A phenylalanine with its aromatic ring open to a partner was the most distinctive residue of this site on the regulatory protein RecX from Erythrobacteraceae. It lay beside a helix rich in lysine and arginine, and the binder was a helical miniprotein of 76 residues.

Target: MRKIRERGVAEGEELDPAAVVERLIELKYVDDEAYAMSKAGGLLRKGYGARRVEQALRADGIDEGLRGDLTPSEVETRRAVILLARKRRFGPFGDALPDGLEGHKKREKQIAAIVRAGHGFDAARTVVEANSEEELDEWLIDAQEAER

Starting binder: MTRAELKAELAQLEAREFELVQKIIGAMRQEDAVQAAGSDEDAQRQMLSLNAQIIDAGQQVDVVEAREDEVRALLA

Co-folded model of the target and the binder:
């Protein structure tokens, strides 16, 4: 009869299955955090907003606590929505839109596109209705100063 | 399809797109109101439902826009 106990238990601490499981959970959390931080940052650099970040992390199985910790800041959010608007030529980054019904419809379509990218309605309106790129630069600076 | 039929389809697609846009904006406004009212369990459940509506309507916009592009190419 072979002495199975001599290989694992005799040479080390008592194996507690609950402690082993808990250690494995801790290692998975550390891996998840690095992955989730990288993914959130990548989405923001593409111009996506907090709702798309949340959705993407949830779809990848990242737990609620970690997703909450990775909620974009106001500065990160304003930087991302301005980047999106510049890339898509919305608001001051595109051609001037006419007054009246035609312009209203076009502004609403731009707002909806920004909302679909995961940004809030107030941020989308601010960007689309801004009169100049300088106005949005000042808007971003306001958030940076509020964080200090 | 005839040119008249394609033009009629394009008009219907554009009307549907505008309706979906209004739905997205409306759902977002509701989400802001729910967030301002509190953060209890009912509010969180309502927020998740509204976010799902925004995502679903956005996917429908993608489908509509893809068909609009096809129709415009056929009319070119």
């Amino acid at each position: 009869m072979r002495k199975i106990r001599e290989r694992g238990v005799a040479e080390g601490e008592e194996l507690d299955p609950a402690a082993v499981v808990e250690r494995l959970i801790e290692l998975k959390y550390v891996d998840d955090e690095a992955y989730a931080m990288s993914k959130a940052g990548g989405l923001l650099r593409k111009g996506y907003g907090a709702r798309r970040v949340e959705q993407a992390l949830r779809a990848d199985g990242i737990d609620e606590g970690l997703r909450g910790d990775l909620t974009p800041s106001e500065v990160e959010t304003r930087r991302a929505v301005i980047l999106l608007a510049r890339k898509r030529r919305f608001g001051p980054f595109g051609d001037a839109l006419p007054d009246g019904l035609e312009g209203h419809k076009k502004r609403e379509k731009q707002i909806a596109a920004i909302v679909r990218a995961g940004h809030g309605f107030d941020a989308a309106r601010t960007v689309v209705e801004a009169n100049s790129e300088e106005e949005l630069d000042e808007w971003l600076i306001d958030a940076q100063e509020a964080e200090r | 399809m005839t040119r008249a039929e394609l033009k009629a389809e394009l008009a219907q697609l554009e009307a549907r797109e505008f309706e979906l846009v209004q739905k997205i904006i409306g759902a977002m406004r509701q989400e802001d109101a729910v967030q301002a009212a509190g953060s209890d369990e009912d509010a969180q459940r309502q927020m998740l439902s509204l976010n799902a509506q925004i995502i679903d309507a956005g996917q429908q916009v993608d489908v509509v826009e893809a068909r609009e592009d096809e129709v415009r190419a056929l009319l070119a």

Nothing here was measured: the structures were predicted, and every verdict on binding was inferred from them.

At the start, the binder's first helix lay along the target from Lys105 to Phe121, while its second helix met the target's Gln55 and Arg116. Each mutant was built on the best design so far and compared with it, and only improvements were carried forward.

The mutation p.Asp32Glu probably left the binder holding the target much more tightly. In the first helix, Asp32 had sat near the like charge of the target's Asp122. Glutamate kept that neighbour but formed a hydrogen bond to the backbone of the target's Phe121, presumably through its extra methylene of reach. The binder's Ile54 also gained contact with the target's Arg51. The mutation was kept.

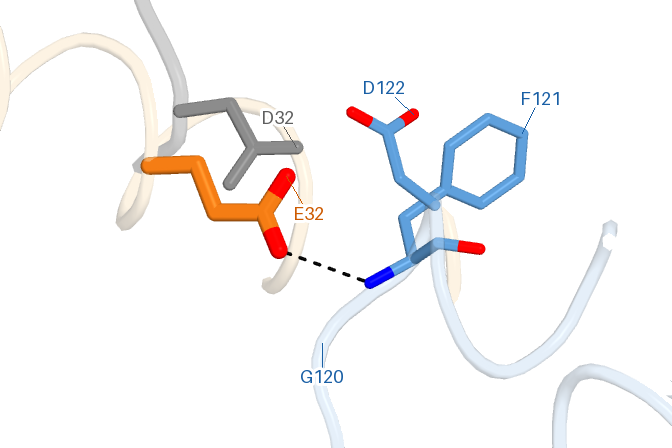
Position 32 in p.Asp32Glu, with the old side chain gray, the new one orange, and the target's Gly120, Phe121 and Asp122 blue. The close-ups each come from a single predicted structure, whose polar contacts are dashed; only those that persist from model to model count as bonds in the text.

The predicted effect of p.Glu17Lys on target engagement was a large reduction. Glu17, in the first helix, had formed a salt bridge with the target's Lys109. The mutant had no reliable docked structure, plausibly because two positive charges now faced each other.

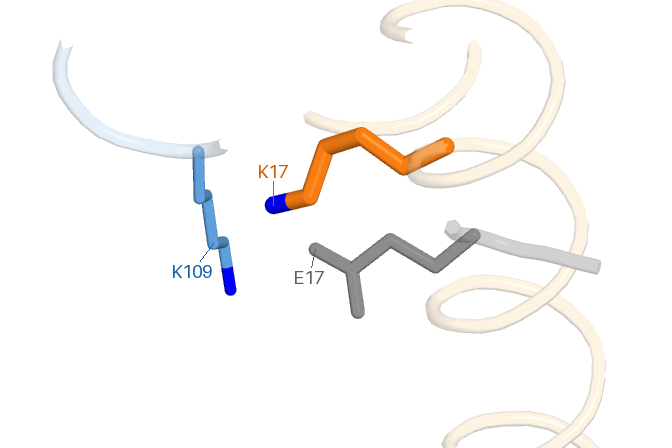
The p.Glu17Lys site with the target's Lys109.

Once p.Gly58Ala was made, the binder was expected to grip far more loosely. Gly58, in the second helix, had used its backbone to hydrogen-bond with the target's Arg116. With alanine, no placement was convincing, suggesting that even a methyl group obstructed this close approach.

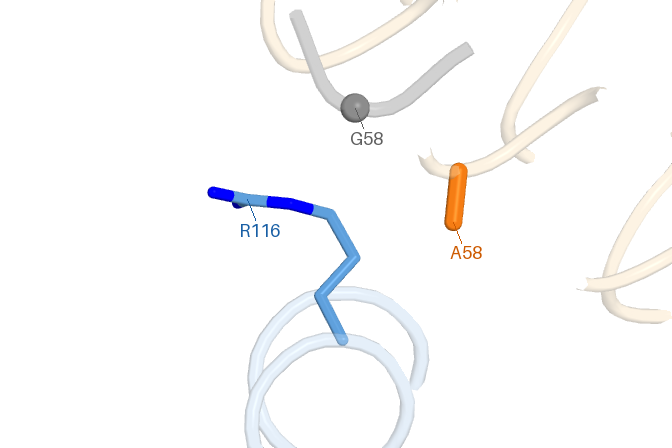
The p.Gly58Ala site with the target's Arg116.

With p.Glu32Ala, the modelled hold on the target loosened sharply, and the arrangement of the complex became uncertain. Alanine removed the charge near the target's Asp122, but could not supply glutamate's hydrogen bond to the Phe121 backbone. That bond apparently mattered more than any repulsion.

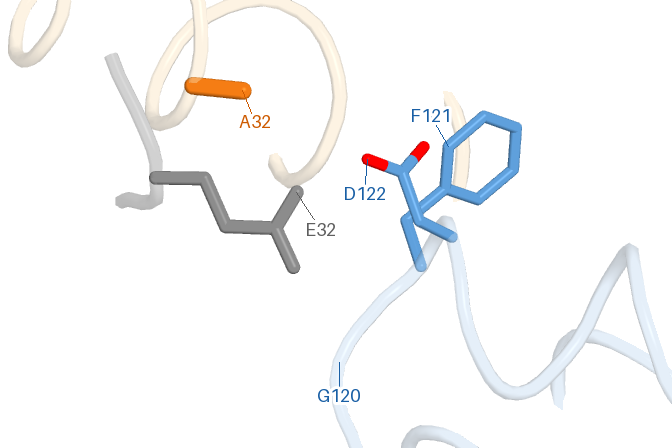
The p.Glu32Ala mutation beside the target's Gly120, Phe121 and Asp122.

The p.Gln44Arg mutant probably bound much less tightly. Gln44, in the second helix, had made no lasting contact with the target, and the mutant could not be placed reliably, so the contacts offered no explanation.

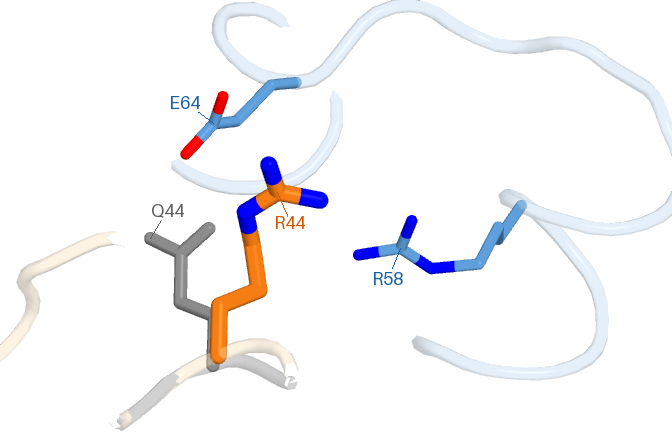
The p.Gln44Arg mutant laid onto the earlier design's pose, with the target's Arg58 and Glu64.

Together, p.Val21His and p.Ile55Thr greatly improved predicted engagement. In the first helix, Val21 had rested against the target's Glu108, Lys109 and Ala112, and histidine retained the latter two. Binder position 55, in the second helix, only grazed the target's Gln55 before and after.

Elsewhere, the binder's Phe18 gained contact with the target's His104, and its Glu65 formed a salt bridge with Lys109. The binder's Glu17 stopped packing against that lysine, while its Gln22 and Asn51 lost hydrogen bonds to the target's Glu108 and Arg51, respectively. Neither mutation could be credited alone, and both were carried forward.

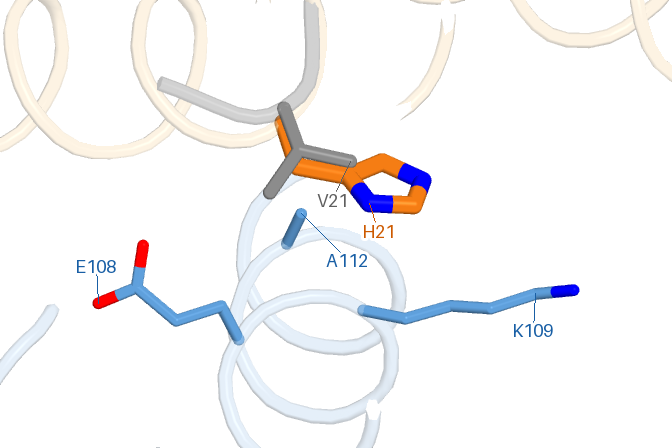
The p.Val21His mutation with the target's Glu108, Lys109 and Ala112.

Once p.Gly58His was introduced, the computed grip was far weaker. Glycine's backbone bond to the target's Arg116 gave way to a complex with no dependable geometry. If a methyl group lacked room here, an imidazole ring presumably did too.

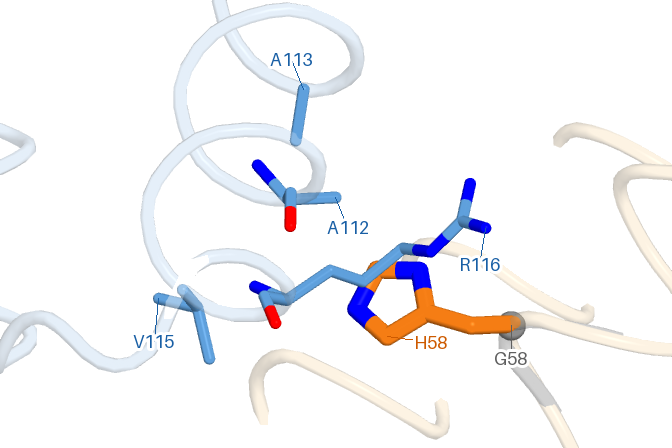
The p.Gly58His mutant laid onto the earlier design's pose, with the target's Ala112, Ala113, Val115 and Arg116.

With p.Phe18Leu and p.Arg29Asn together, the predicted hold loosened greatly. Both sites were in the first helix, where Phe18 had covered the target's His104, Lys105 and Glu108, and Arg29 had leaned on its Phe121. The mutant found no convincing position. Both replacements offered less surface for packing, but their effects could not be separated.

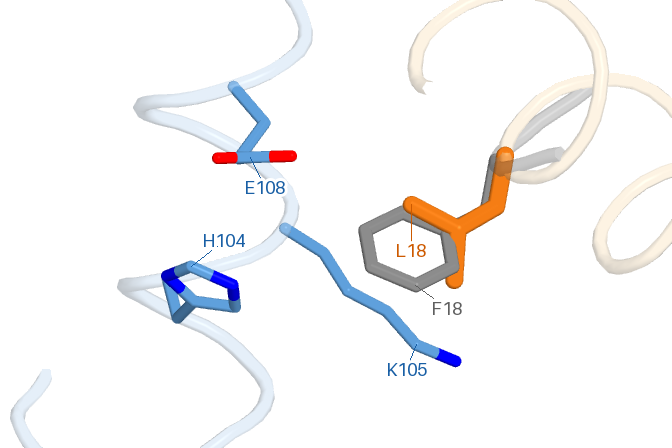
The p.Phe18Leu change, from the double mutant laid onto the earlier design's pose, with the target's His104, Lys105 and Glu108.

The mutation p.Val61Asp probably left binding much weaker. Valine, in the second helix, had only brushed the target's Arg116. Aspartate might have paired with that arginine, yet no trustworthy complex emerged. So slight an original contact did not explain the loss, although aspartate is generally unfavorable within a helix.

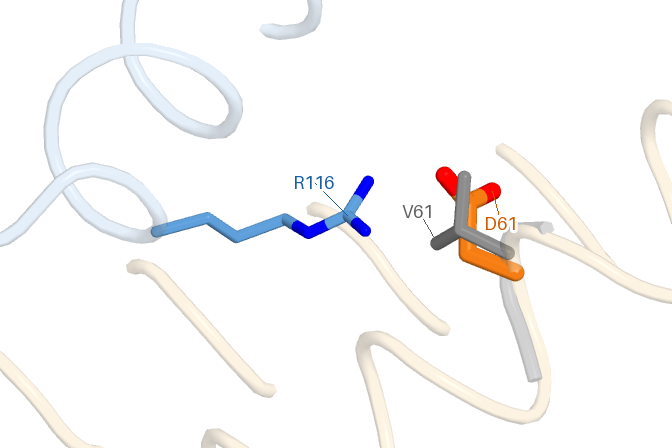
The p.Val61Asp mutant laid onto the earlier design's pose, with the target's Arg116.

The combination of p.His21Asp and p.Glu65Gln sharply reduced predicted engagement. His21 had lain against the target's Lys109 and Ala112, while Glu65, in the second helix, had formed a salt bridge with the same lysine. The mutant's placement was uncertain. Lost packing, the neutralized bridge, or a new acid near the target's Glu108 could each have contributed.

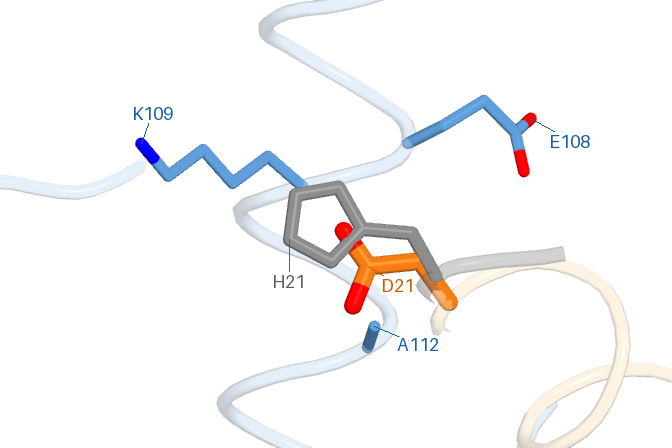
The p.His21Asp mutation with the target's Glu108, Lys109 and Ala112.

Once p.Asp62Gln was made, the binder was expected to hold on much more loosely. Asp62, in the second helix, had formed a salt bridge with the target's Arg116, whereas neutral glutamine scarcely reached it. The binder's Val61 now packed against that arginine, but this apparently could not replace the charge pair.

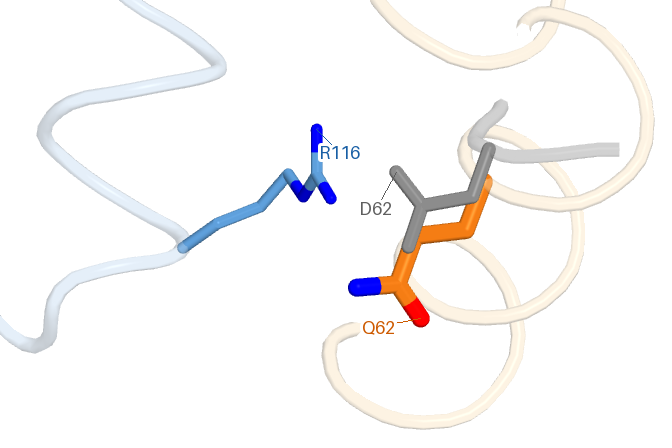
The p.Asp62Gln site with the target's Arg116.

With p.Glu17Leu, the predicted hold was about unchanged, and glutamate was retained. The salt bridge to the target's Lys109 disappeared, and leucine made no persistent contact. The bridge thus seemed dispensable, at least with the binder's Glu65 now serving that lysine. The earlier loss with Lys17 more likely reflected added repulsion.

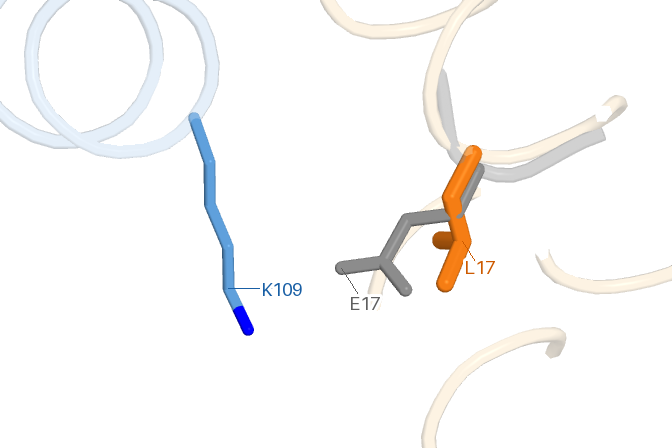
The p.Glu17Leu site with the target's Lys109.

The p.Phe18Glu mutant probably bound far less tightly. The ring's contacts with the target's His104, Lys105 and Glu108 gave way to an unresolved docking arrangement. Glutamate offered less nonpolar surface and brought negative charge toward Glu108. Like the double mutant containing Leu18, this was consistent with a preference for the aromatic ring.

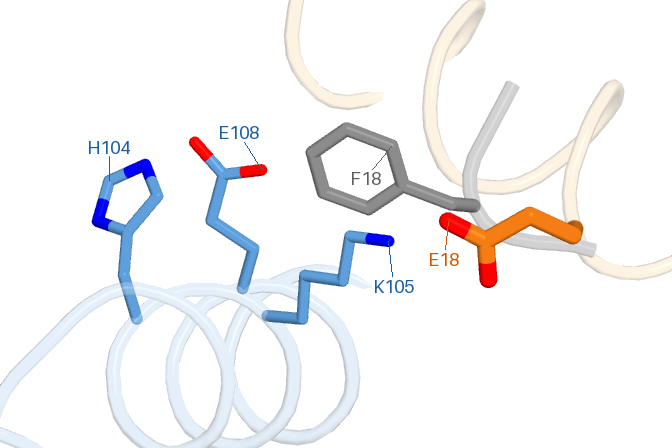
The p.Phe18Glu mutation with the target's His104, Lys105 and Glu108.

The effect of p.Met28Gln was a predicted improvement in engagement. In the first helix, Met28 had nestled against the target's Val115, Gly120 and Phe121. Glutamine, of similar length, kept all of this packing and added a hydrogen bond to the target's Arg51, the likely source of the gain. This became the best design so far.

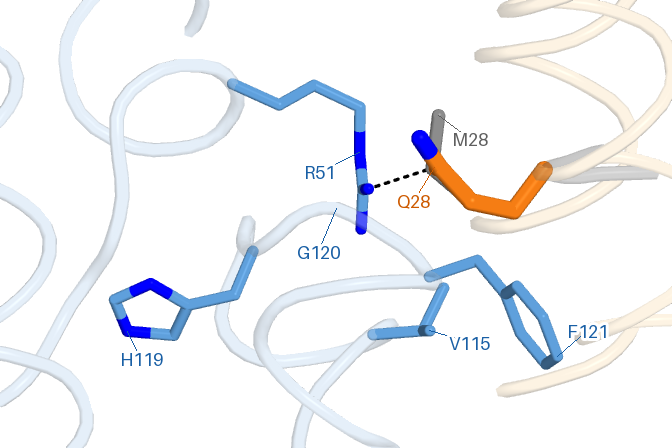
The p.Met28Gln mutation among the target's Arg51, Val115, His119, Gly120 and Phe121.

Once p.Asn51Thr was made, the modelled grip was about as tight as before. The binder's Asn51, in the second helix, had rested on the target's Arg51, and threonine touched both that arginine and the target's Gln55. Either small polar residue seemed adequate, and asparagine stayed.

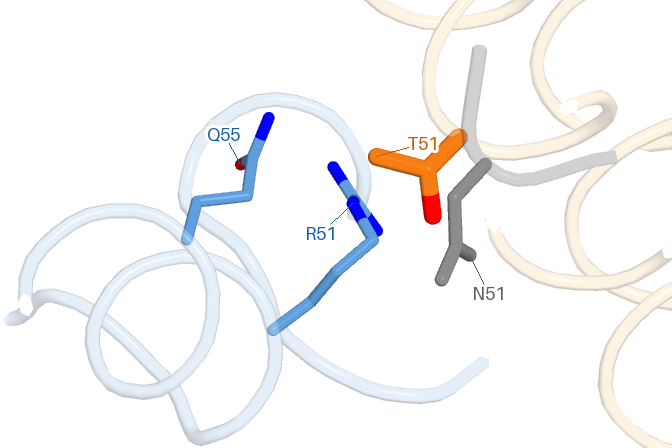
The binder's p.Asn51Thr mutation with the target's Arg51 and Gln55.

With p.Gly58Gln, the computed hold loosened drastically. Where glycine had bonded through its backbone to the target's Arg116, glutamine yielded no credible complex. Small, aromatic and flexible polar side chains had all fared alike, which pointed to a lack of space.

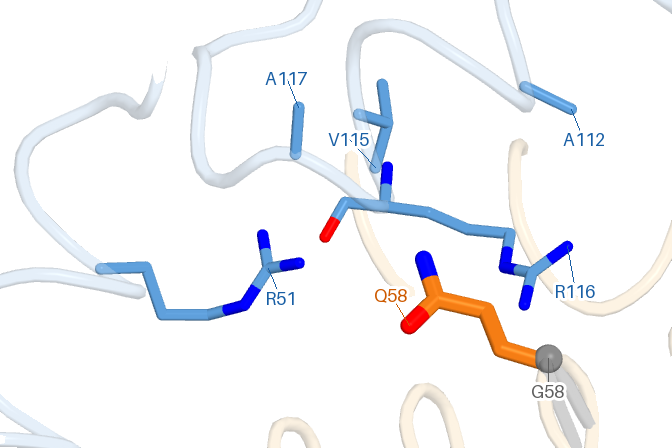
The p.Gly58Gln mutant laid onto the earlier design's pose, with the target's Arg51, Ala112, Val115, Arg116 and Ala117.

The mutation p.Thr55Leu probably left binding about as tight, and it was not kept. Threonine had skimmed the target's Gln55, leucine made no regular contact, and the binder's Ile54 lost its packing on the target's Val115. This tolerance hinted that His21 had driven the earlier paired gain, although that mutation was never tested alone.

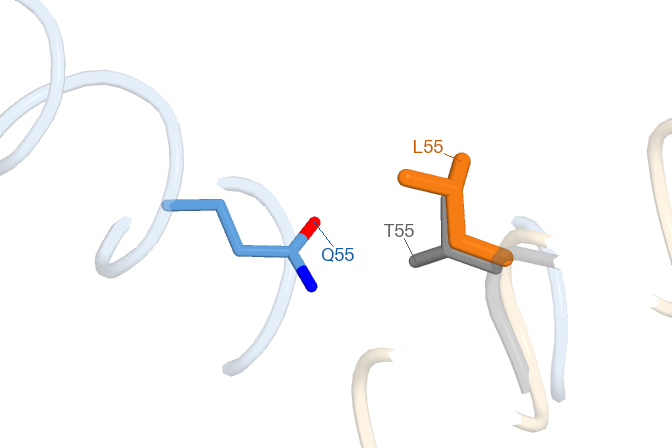
The binder's p.Thr55Leu mutation with the target's Gln55.

Predicted engagement was reduced by p.Gln28His. Histidine preserved the packing on the target's Val115, Gly120 and Phe121, but exchanged glutamine's hydrogen bond to Arg51 for one to the Phe121 backbone. The binder's Asn51 gained a hydrogen bond to the target's Arg51, while its Ile54 lost contact with Val115. The rigid ring perhaps fitted this junction less well than a flexible amide.

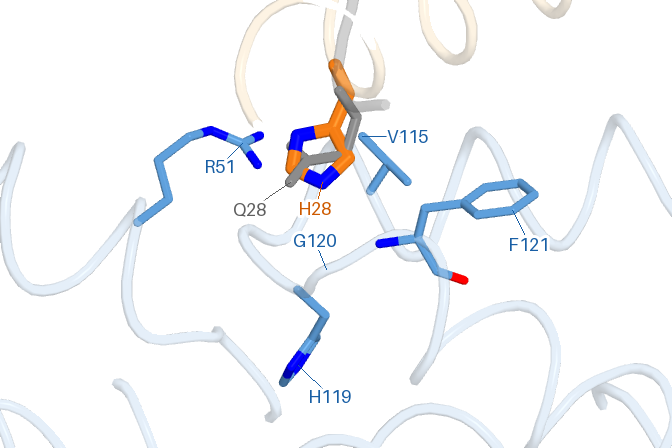
The p.Gln28His mutation among the target's Arg51, Val115, His119, Gly120 and Phe121.

The best design overall carried p.Val21His, p.Met28Gln, p.Asp32Glu and p.Ile55Thr. It had a confidently modelled interface and was predicted to bind far better than the starting design.

Final binder: MTRAELKAELAQLEAREFELHQKIIGAQRQEEAVQAAGSDEDAQRQMLSLNAQITDAGQQVDVVEAREDEVRALLA

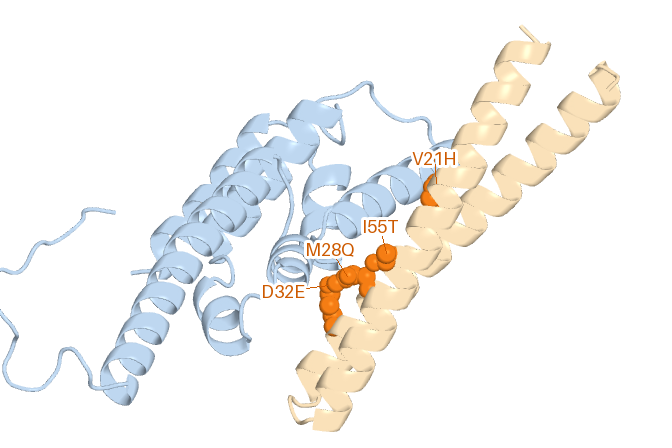
The final complex, with the target pale blue, the binder pale orange, and side chains that differ from the start as orange spheres.

The predictions favored a nonpolar core edged with well-placed polar groups. The binder's Ile24 and Ile25, never varied, together covered the target's Ile111, Ala112, Val115 and Phe121. Around them, the preferred binder residues were an aromatic Phe18, His21 against the target's Lys109 and Ala112, Gln28 to pack while bonding to the target's Arg51, and Glu32 to reach the Phe121 backbone. The target's Arg116 appeared to need glycine at binder position 58 and an acid at 62. The binder's Glu65 paired with Lys109, though its contribution was not isolated.

Binder positions 17, 51 and 55 allowed some freedom. The predictions argued against lysine at 17, any side chain tried at 58, alanine at 32, and arginine at 44. They also disfavored acids at 18 and 61, so even on this positively charged surface, a negative charge seemed useful only in the right place.